# A nanobody against Enhancer of rudimentary homolog, variant by variant

The surface covered by this nanobody was a patch of helices and neighbouring loops, mixing hydrophobic side chains with polar and charged ones. It belonged to Enhancer of rudimentary homolog from Oppiidae. Every structure and outcome described here was computed, and none was measured in an assay.

Target sequence: MAQTAHTVLLVQASGLDTRQYSDYDSLNDALQGICHMYEQHLKKMFPKDTEIQYDLSQLFEYIDALTDLSLLVFKRATHSYAPQTKEWIKEKLYMLLRTDTNKSDG

Starting nanobody: QVQLQESGGGLVQPGGSLRLSCAASGTIVSKNLMGWYRQAPGKERELVASIFPSGGIIYAESVEGRFTISRDNVKNTLYLQMNSLKPEDTAMYYCRDKNTGSWGQGTQVTVSS

Backbone model:
Amino acid sequence: MAQTAHTVLLVQASGLDTRQYSDYDSLNDALQGICHMYEQHLKKMFPKDTEIQYDLSQLFEYIDALTDLSLLVFKRATHSYAPQTKEWIKEKLYMLLRTDTNKSDG
Amino acid sequence: QVQLQESGGGLVQPGGSLRLSCAASGTIVSKNLMGWYRQAPGKERELVASIFPSGGIIYAESVEGRFTISRDNVKNTLYLQMNSLKPEDTAMYYCRDKNTGSWGQGTQVTVSS
Repeated sequence: MAQTAHTVLLVQASGLDTRQYSDYDSLNDALQGICHMYEQHLKKMFPKDTEIQYDLSQLFEYIDALTDLSLLVFKRATHSYAPQTKEWIKEKLYMLLRTDTNKSDG
Repeated sequence: QVQLQESGGGLVQPGGSLRLSCAASGTIVSKNLMGWYRQAPGKERELVASIFPSGGIIYAESVEGRFTISRDNVKNTLYLQMNSLKPEDTAMYYCRDKNTGSWGQGTQVTVSS
């Protein structure tokens, strides 16, 4: 396995009683975890649909509607977790889902 | 080592259909975020469709309703069913494992009358 950065996902969908956290072995897994959270939301909204299909703009609208969404990404250089905002998360999701090539970021 | 082998490309008339396959080894298609990409001459490589381990699917706007991504977990193979093909769909099509960053070698799809 390639080197990974432990990542904590912090979510608040609405009121304070909706605060939740999850942790992941890597940023890639955490980003996919956000997509899975949206997919679970879609399953609740459309329980008769057998196939879940969405696009990036729908995912971003869902993220924007959350009261809070952030990631804490472990940084080996500082031995600490760096907090990341919704806008940062959207950028990484765009890279993951549309064009993400690690070669260009070198 | 992850290896991805695309097949099923070819020459087809507008309105026709093709089914692309991507046989995978060294990775498990059902456990990773998998995608089809394409690259036309003189253009950047672009996403066509993605399928998540959960079964969630994203399509590029230009292919929605015409293309269907799927997988066979027993054969460890990713598919792209392409219907109602247009000349604009002409490109080299690539399979990608987005967890590992691996690419296949590609299969050419040419749509011309």

Residues were numbered sequentially along each chain, not by an antibody scheme. A script chose the mutations, all in the binder, and each variant was compared with the parent sequence, the best design up to that point.

## 1. p.Leu33Tyr + p.Ile57Thr

The binder's Leu33, in CDR1, rested against target Gln32 and Leu96. Its Ile57, in CDR2, touched target Glu51 and made backbone hydrogen bonds with target Ile52 and Tyr54. With both replaced, the variant was predicted to bind much more weakly. No reliable binding arrangement emerged, and the loss could not be assigned to either mutation from this pair alone.

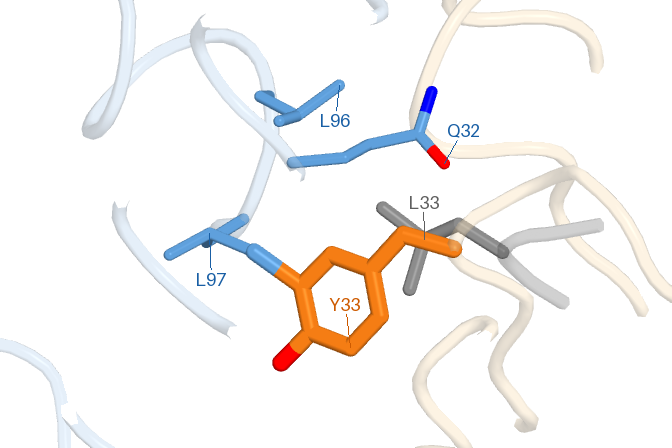
The p.Leu33Tyr site with target Gln32, Leu96 and Leu97, showing the old side chain in gray, the new one in orange and the target's residues in blue. Dashes in these pictures mark polar contacts in a single prediction; only those that persist from model to model count as bonds in the text.

## 2. p.Ile57Lys

Here a positive charge replaced the isoleucine lying against target Glu51. The modelled interaction got weaker. Lys57 kept the backbone bonds and formed a salt bridge with Glu51, while binder Lys98 lost its backbone hydrogen bond to target Asn28. These contacts did not clearly explain the decline, although an exposed salt bridge often gains little over contact with water.

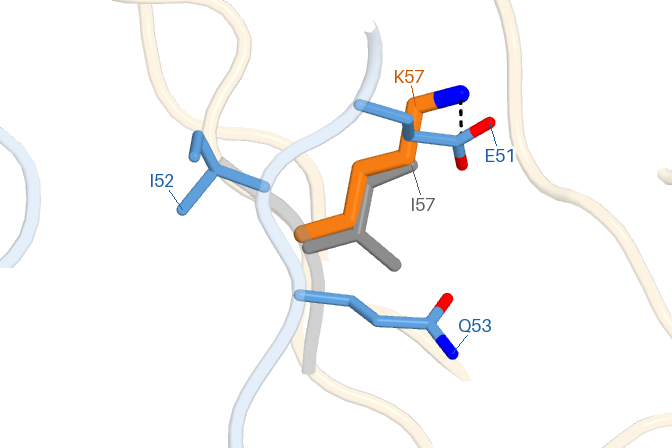
The p.Ile57Lys mutation beside target Glu51, Ile52 and Gln53.

## 3. p.Leu33Tyr

Tyrosine alone now replaced the leucine that sat on target Gln32 and Leu96. The variant came out far behind in the prediction and had no dependable placement. This mutation was therefore enough to produce a loss like that of the first variant, probably because a rigid ring overfilled a space suited to leucine.

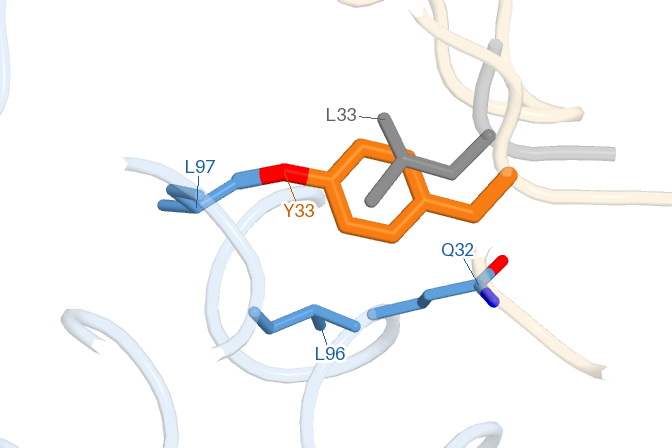
A close view of p.Leu33Tyr with target Gln32, Leu96 and Leu97.

## 4. p.Gly55Gln + p.Gly56Tyr

Both of these CDR2 glycines grazed target Ile52, and Gly56 also brushed target Glu39. The pair of mutations was predicted to be strongly deleterious, leaving the complex poorly defined. Glycine permits tight turns and close approaches, so adding side chains may have bent the loop or crowded the target.

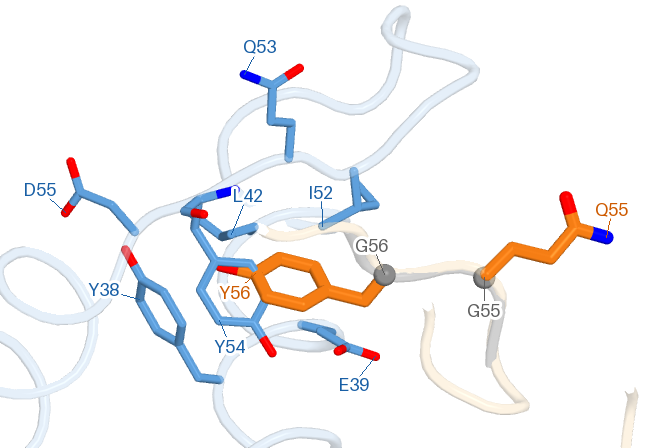
The p.Gly55Gln + p.Gly56Tyr variant laid onto the earlier pose, near target Glu39, Ile52 and Tyr54.

## 5. p.Lys98Phe

In CDR3, binder Lys98 bonded through its backbone to target Asn28 and also hydrogen-bonded to the backbone of target Leu96. The phenylalanine variant scored far below the parent sequence. It could not be placed with confidence, plausibly because the ring lacked lysine's flexible reach and its hydrogen-bonding tip.

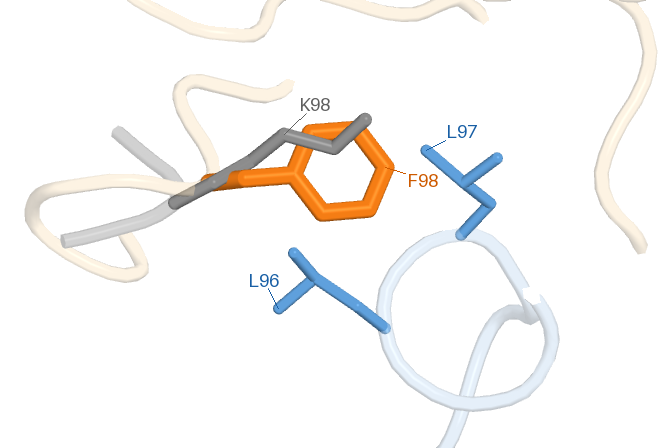
The p.Lys98Phe mutation next to target Leu96 and Leu97.

## 6. p.Phe52Leu

The binder's Phe52, in CDR2, lay against target Cys35 and Leu97. With leucine there, the nanobody was predicted to bind more tightly, and this variant became the parent sequence.

Leu52 kept both contacts. Binder Leu33 now reached target Leu97, binder Ser54 met target His36, and the backbone of binder Gly56 bonded to target Glu39, although the bond from binder Lys98 to target Asn28 disappeared. A smaller hydrophobic side chain apparently let the surrounding residues settle closer.

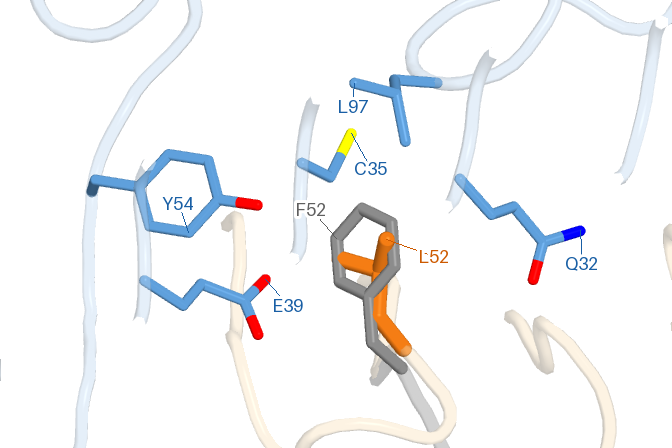
The p.Phe52Leu mutation among target Gln32, Cys35, Glu39, Tyr54 and Leu97.

## 7. p.Gly56Leu + p.Lys98His

In the new parent sequence, the Gly56 backbone bonded to target Glu39, and Lys98 bonded to the backbone of target Leu96 and Leu97. The modelled interaction got much weaker, with no convincing pose. Leucine may have crowded the turn, or histidine may have fallen short of lysine's partners, but the two effects could not be separated.

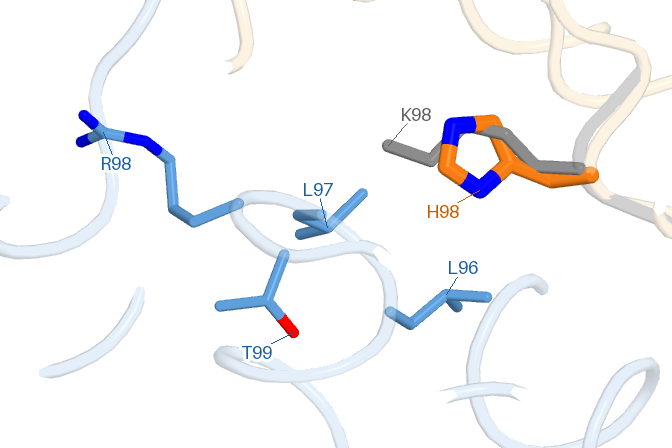
The p.Lys98His site, with the variant laid onto the earlier pose near target Leu96, Leu97 and Arg98.

## 8. p.Ser50Phe + p.Leu52His

Binder Ser50, in CDR2, made only glancing contact with target Leu97, while Leu52 pressed on target Cys35 and Leu97. The variant came out well behind in the prediction. The nanobody adopted a different pose, with Phe50 on target His6 and His52 on target Phe74. Added bulk, added polarity or both had presumably spoiled the original hydrophobic fit.

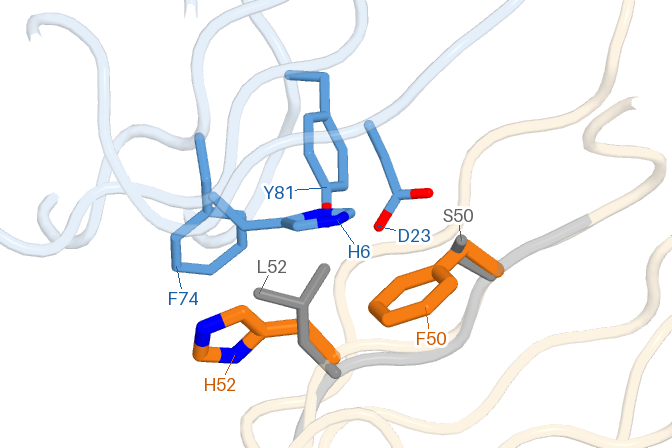
The p.Ser50Phe + p.Leu52His mutations near target His6 and Phe74, with the old binder laid onto the new pose.

## 9. p.Ile58Met

The binder's Ile58, in CDR2, nestled against target Tyr54, Leu56 and Leu97. Methionine was predicted to be neutral, and the parent sequence stayed as it was. Met58 still touched Tyr54 and Leu97 but exchanged Leu56 for target Asp55. This hydrophobic patch seemed to accept either a branched or a straight side chain of similar size.

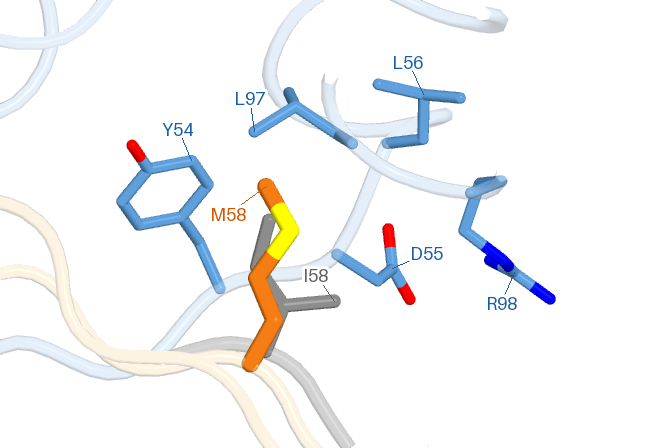
The p.Ile58Met mutation against target Tyr54, Asp55, Leu56 and Leu97.

## 10. p.Gly56His

This variant changed only the glycine whose backbone bonded to target Glu39. It was predicted to bind far more weakly, and no stable arrangement was found. Histidine could in principle have bonded to a glutamate, but the position probably needed glycine's small size or backbone freedom.

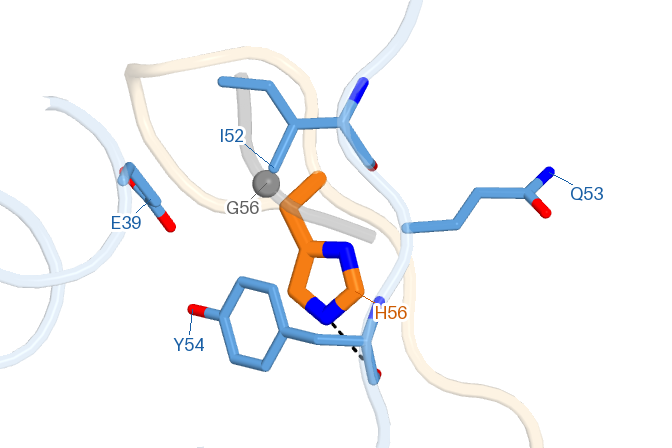
The p.Gly56His mutation near target Glu39, Ile52, Gln53 and Tyr54.

## 11. p.Ser54Gly + p.Ile58Met

Binder Ser54, in CDR2, touched target His36 and hydrogen-bonded to target Glu39, while Ile58 lay on target Tyr54, Leu56 and Leu97. Together the mutations were predicted to be beneficial, and both were carried into the next parent sequence.

Met58 held all three hydrophobic contacts. Gly54 only skimmed target His36, Glu39 and Lys43, and binder Gly56 lost its bond to Glu39, so the contacts did not explain the gain. Since methionine alone had been neutral, the benefit likely came from Gly54 or from the combination, perhaps through a more relaxed turn.

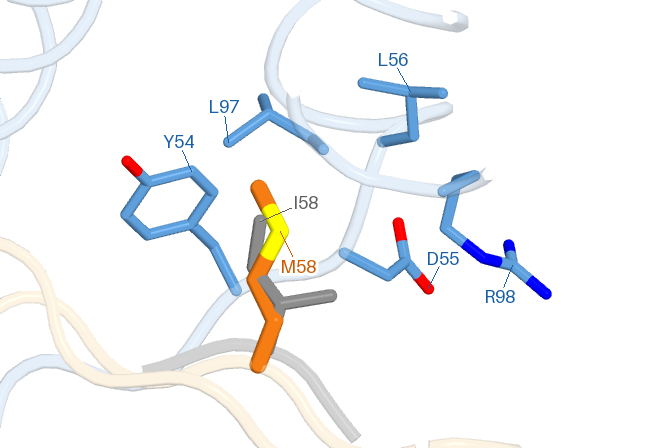
The p.Ile58Met site in this double variant, with target Tyr54, Leu56 and Leu97.

## 12. p.Gly56Arg + p.Met58Ile

Binder Gly56 now lightly touched target Glu39, Ile52 and Tyr54, and Met58 covered target Tyr54, Leu56 and Leu97. This variant scored far below the parent sequence and yielded no trustworthy pose. Isoleucine had already been tolerated at position 58, which made arginine in the turn the likelier cause.

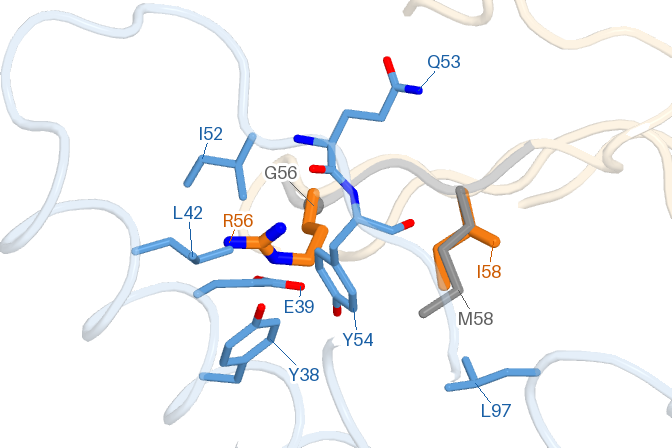
The p.Gly56Arg + p.Met58Ile variant laid onto the earlier pose, near target Glu39, Ile52, Tyr54 and Leu97.

## 13. p.Gly55Phe

The neighbouring glycine, binder Gly55, just brushed target Glu39 and Ile52. With phenylalanine, the modelled interaction got much weaker and the binder's position became uncertain. Sparse contact evidently did not make the glycine dispensable, perhaps because it maintained the shape of the loop.

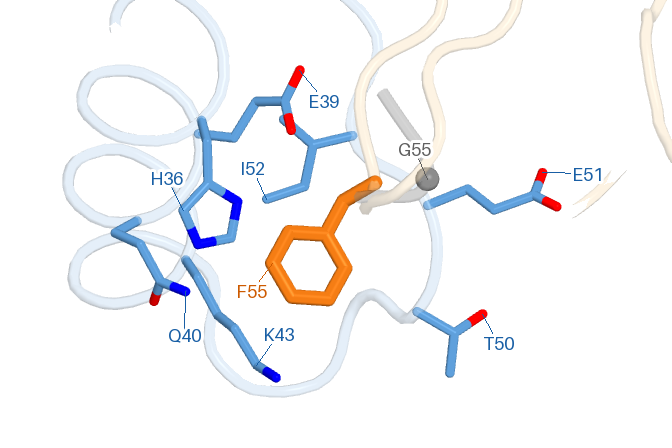
The p.Gly55Phe mutation near target Glu39, Lys43 and Ile52.

## 14. p.Pro53Glu + p.Ile57Ser

Binder Pro53, in CDR2, grazed target Gln32, while Ile57 touched target Glu51 and paired with the backbone of target Ile52 and Tyr54. The combination was predicted to be strongly deleterious.

Glu53 found no steady partner. Ser57 kept the backbone pairing and added a bond to the Ile52 backbone, but no longer touched Glu51. The cost may have come from losing proline's rigidity, losing isoleucine's packing, or placing a negative charge near an acidic surface.

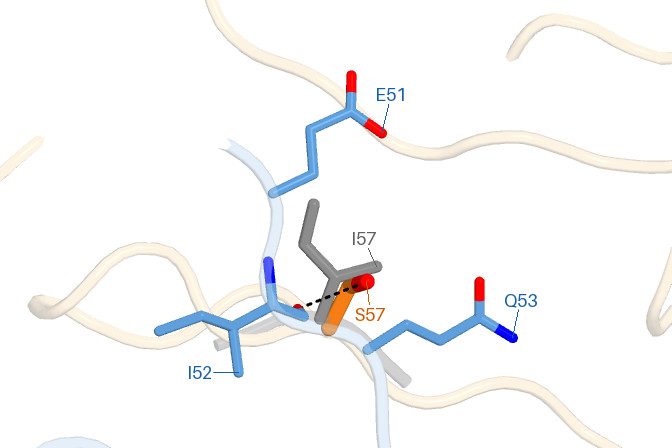
The p.Ile57Ser site with target Glu51, Ile52 and Gln53.

## 15. p.Gly55Arg

Arginine replaced the glycine that skimmed target Glu39 and Ile52. The variant fell far behind in the prediction, with no well-defined complex. A charge complementary to Glu39 fared as poorly as phenylalanine had, suggesting that the loss of glycine mattered more than the chemistry of its replacement.

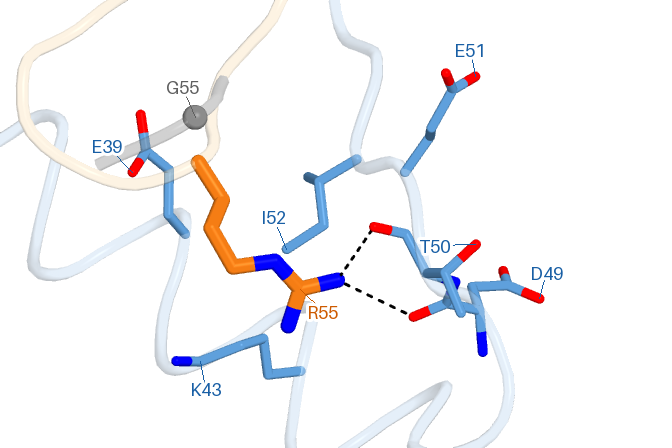
The p.Gly55Arg mutation near target Glu39, Lys43, Asp49, Glu51 and Ile52.

## 16. p.Leu52Met + p.Ile57Gln

Binder Leu52 now rested on target Cys35, and Ile57 retained its contact with target Glu51 and its backbone pairing. The variant scored about level with the parent sequence and was not carried forward.

Met52 touched target Glu39 and Leu97 instead of Cys35. Gln57 lost the Glu51 contact but kept the backbone bonds to target Ile52 and Tyr54. Both positions appeared to allow some variation, although opposing effects could have cancelled.

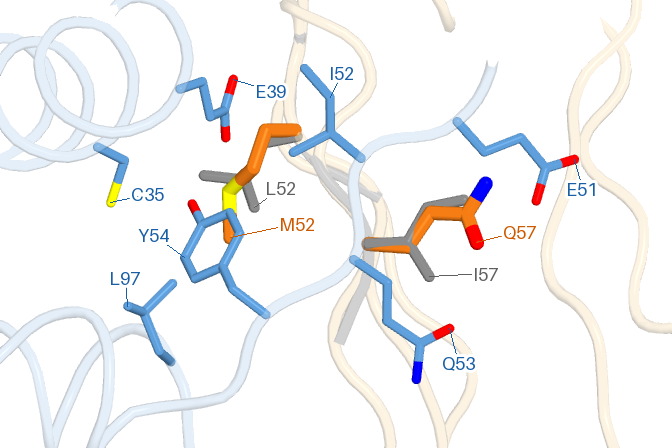
The p.Leu52Met + p.Ile57Gln mutations with target Cys35, Glu39, Glu51, Ile52, Tyr54 and Leu97.

## 17. p.Pro53Phe

Phenylalanine took the place of the proline that lightly touched target Gln32. The nanobody was predicted to bind much more weakly. Phe53 lay against Gln32 and bonded to it through its backbone, and binder Leu52 regained target Leu97, but binder Asn99 lost its hydrogen bond to Gln32. The extra contacts may have been outweighed by that loss or by a loop no longer braced by proline.

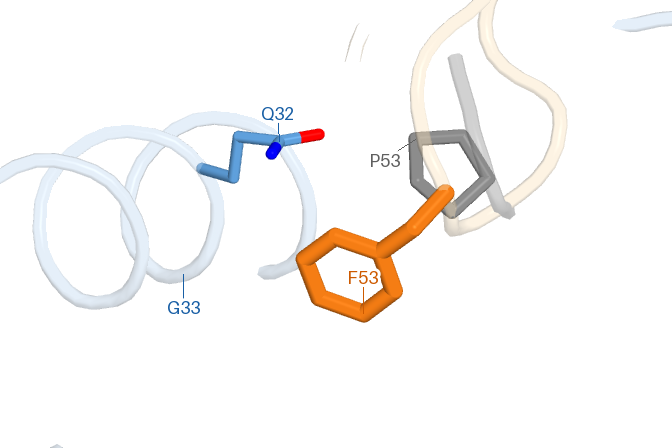
The p.Pro53Phe mutation beside target Gln32 and Gly33.

## 18. p.Arg96Phe + p.Asn99Leu

In CDR3, binder Arg96 formed a salt bridge with target Asp100, and Asn99 hydrogen-bonded to target Gln32. With both made hydrophobic, the variant scored far below the parent sequence.

Phe96 had no lasting contact, Leu99 merely grazed target Asn28, and binder Lys98 lost its bond to the target Leu96 backbone. CDR2 gained contacts with target Gln32, Glu39 and Leu97, but these apparently could not make up for the polar links lost from CDR3.

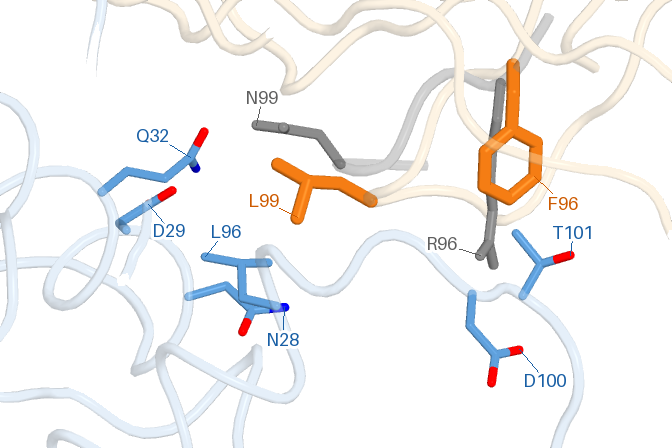
The p.Arg96Phe + p.Asn99Leu mutations near target Asn28, Gln32, Leu96 and Asp100.

## 19. p.Gly55Ala + p.Asn99Val

Binder Gly55 brushed target Glu39 and Ile52, while Asn99 supplied the hydrogen bond to target Gln32. The modelled interaction got far weaker, and no reliable pose remained. Even a methyl group may have strained the turn, and valine's side chain could not hydrogen-bond, so either mutation could have been responsible.

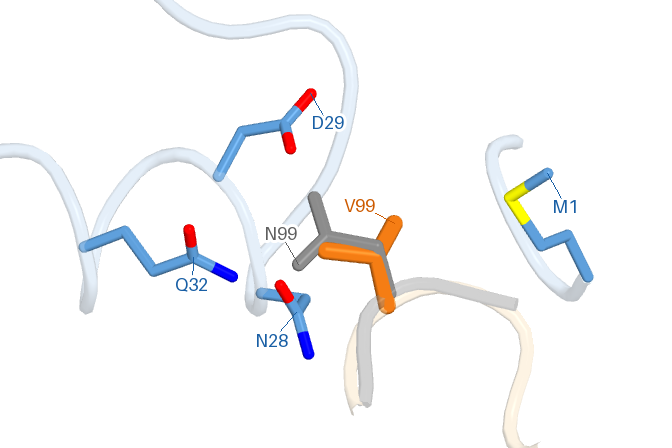
The p.Asn99Val site, with the variant laid onto the earlier pose near target Asn28, Asp29 and Gln32.

## What the predictions favored

The best design was variant 11, carrying p.Phe52Leu + p.Ser54Gly + p.Ile58Met. It scored far above the starting nanobody in the prediction, with moderate confidence in the modelled interface.

Final nanobody: QVQLQESGGGLVQPGGSLRLSCAASGTIVSKNLMGWYRQAPGKERELVASILPGGGIMYAESVEGRFTISRDNVKNTLYLQMNSLKPEDTAMYYCRDKNTGSWGQGTQVTVSS

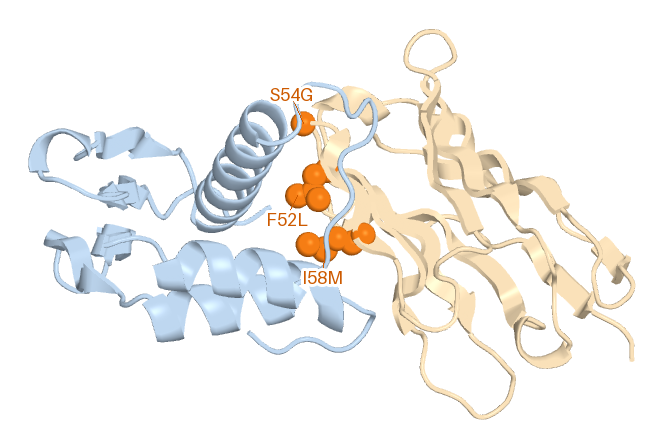
The whole final complex, with the target in pale blue, the binder in pale orange and the side chains that differ from the start as orange spheres.

The predictions favored medium-sized, non-aromatic hydrophobic side chains over target Cys35, Tyr54, Leu56, Leu96 and Leu97. In the binder, that meant leucine at 33 and 52 and methionine or isoleucine at 58. They also favored keeping Pro53, followed by glycines at 54, 55 and 56, leading into Ile57 and its backbone pairing with target Ile52 and Tyr54.

Around this core, the favored design kept a polar CDR3, with Arg96 reaching target Asp100, Lys98 the target Leu96 backbone, and Asn99 target Gln32. Binder Tyr59 and Glu64 met target Gln53, Tyr37 met target Asp100, and Trp103 met target Asn102, although none of these four binder residues was varied.

The predictions disfavored aromatic bulk at binder position 33, replacements for Gly55 or Gly56, and hydrophobic substitutes for the polar CDR3 contacts. Positive charges placed near the target's glutamates brought no predicted benefit, and both predicted gains came in variants that made a CDR2 side chain smaller.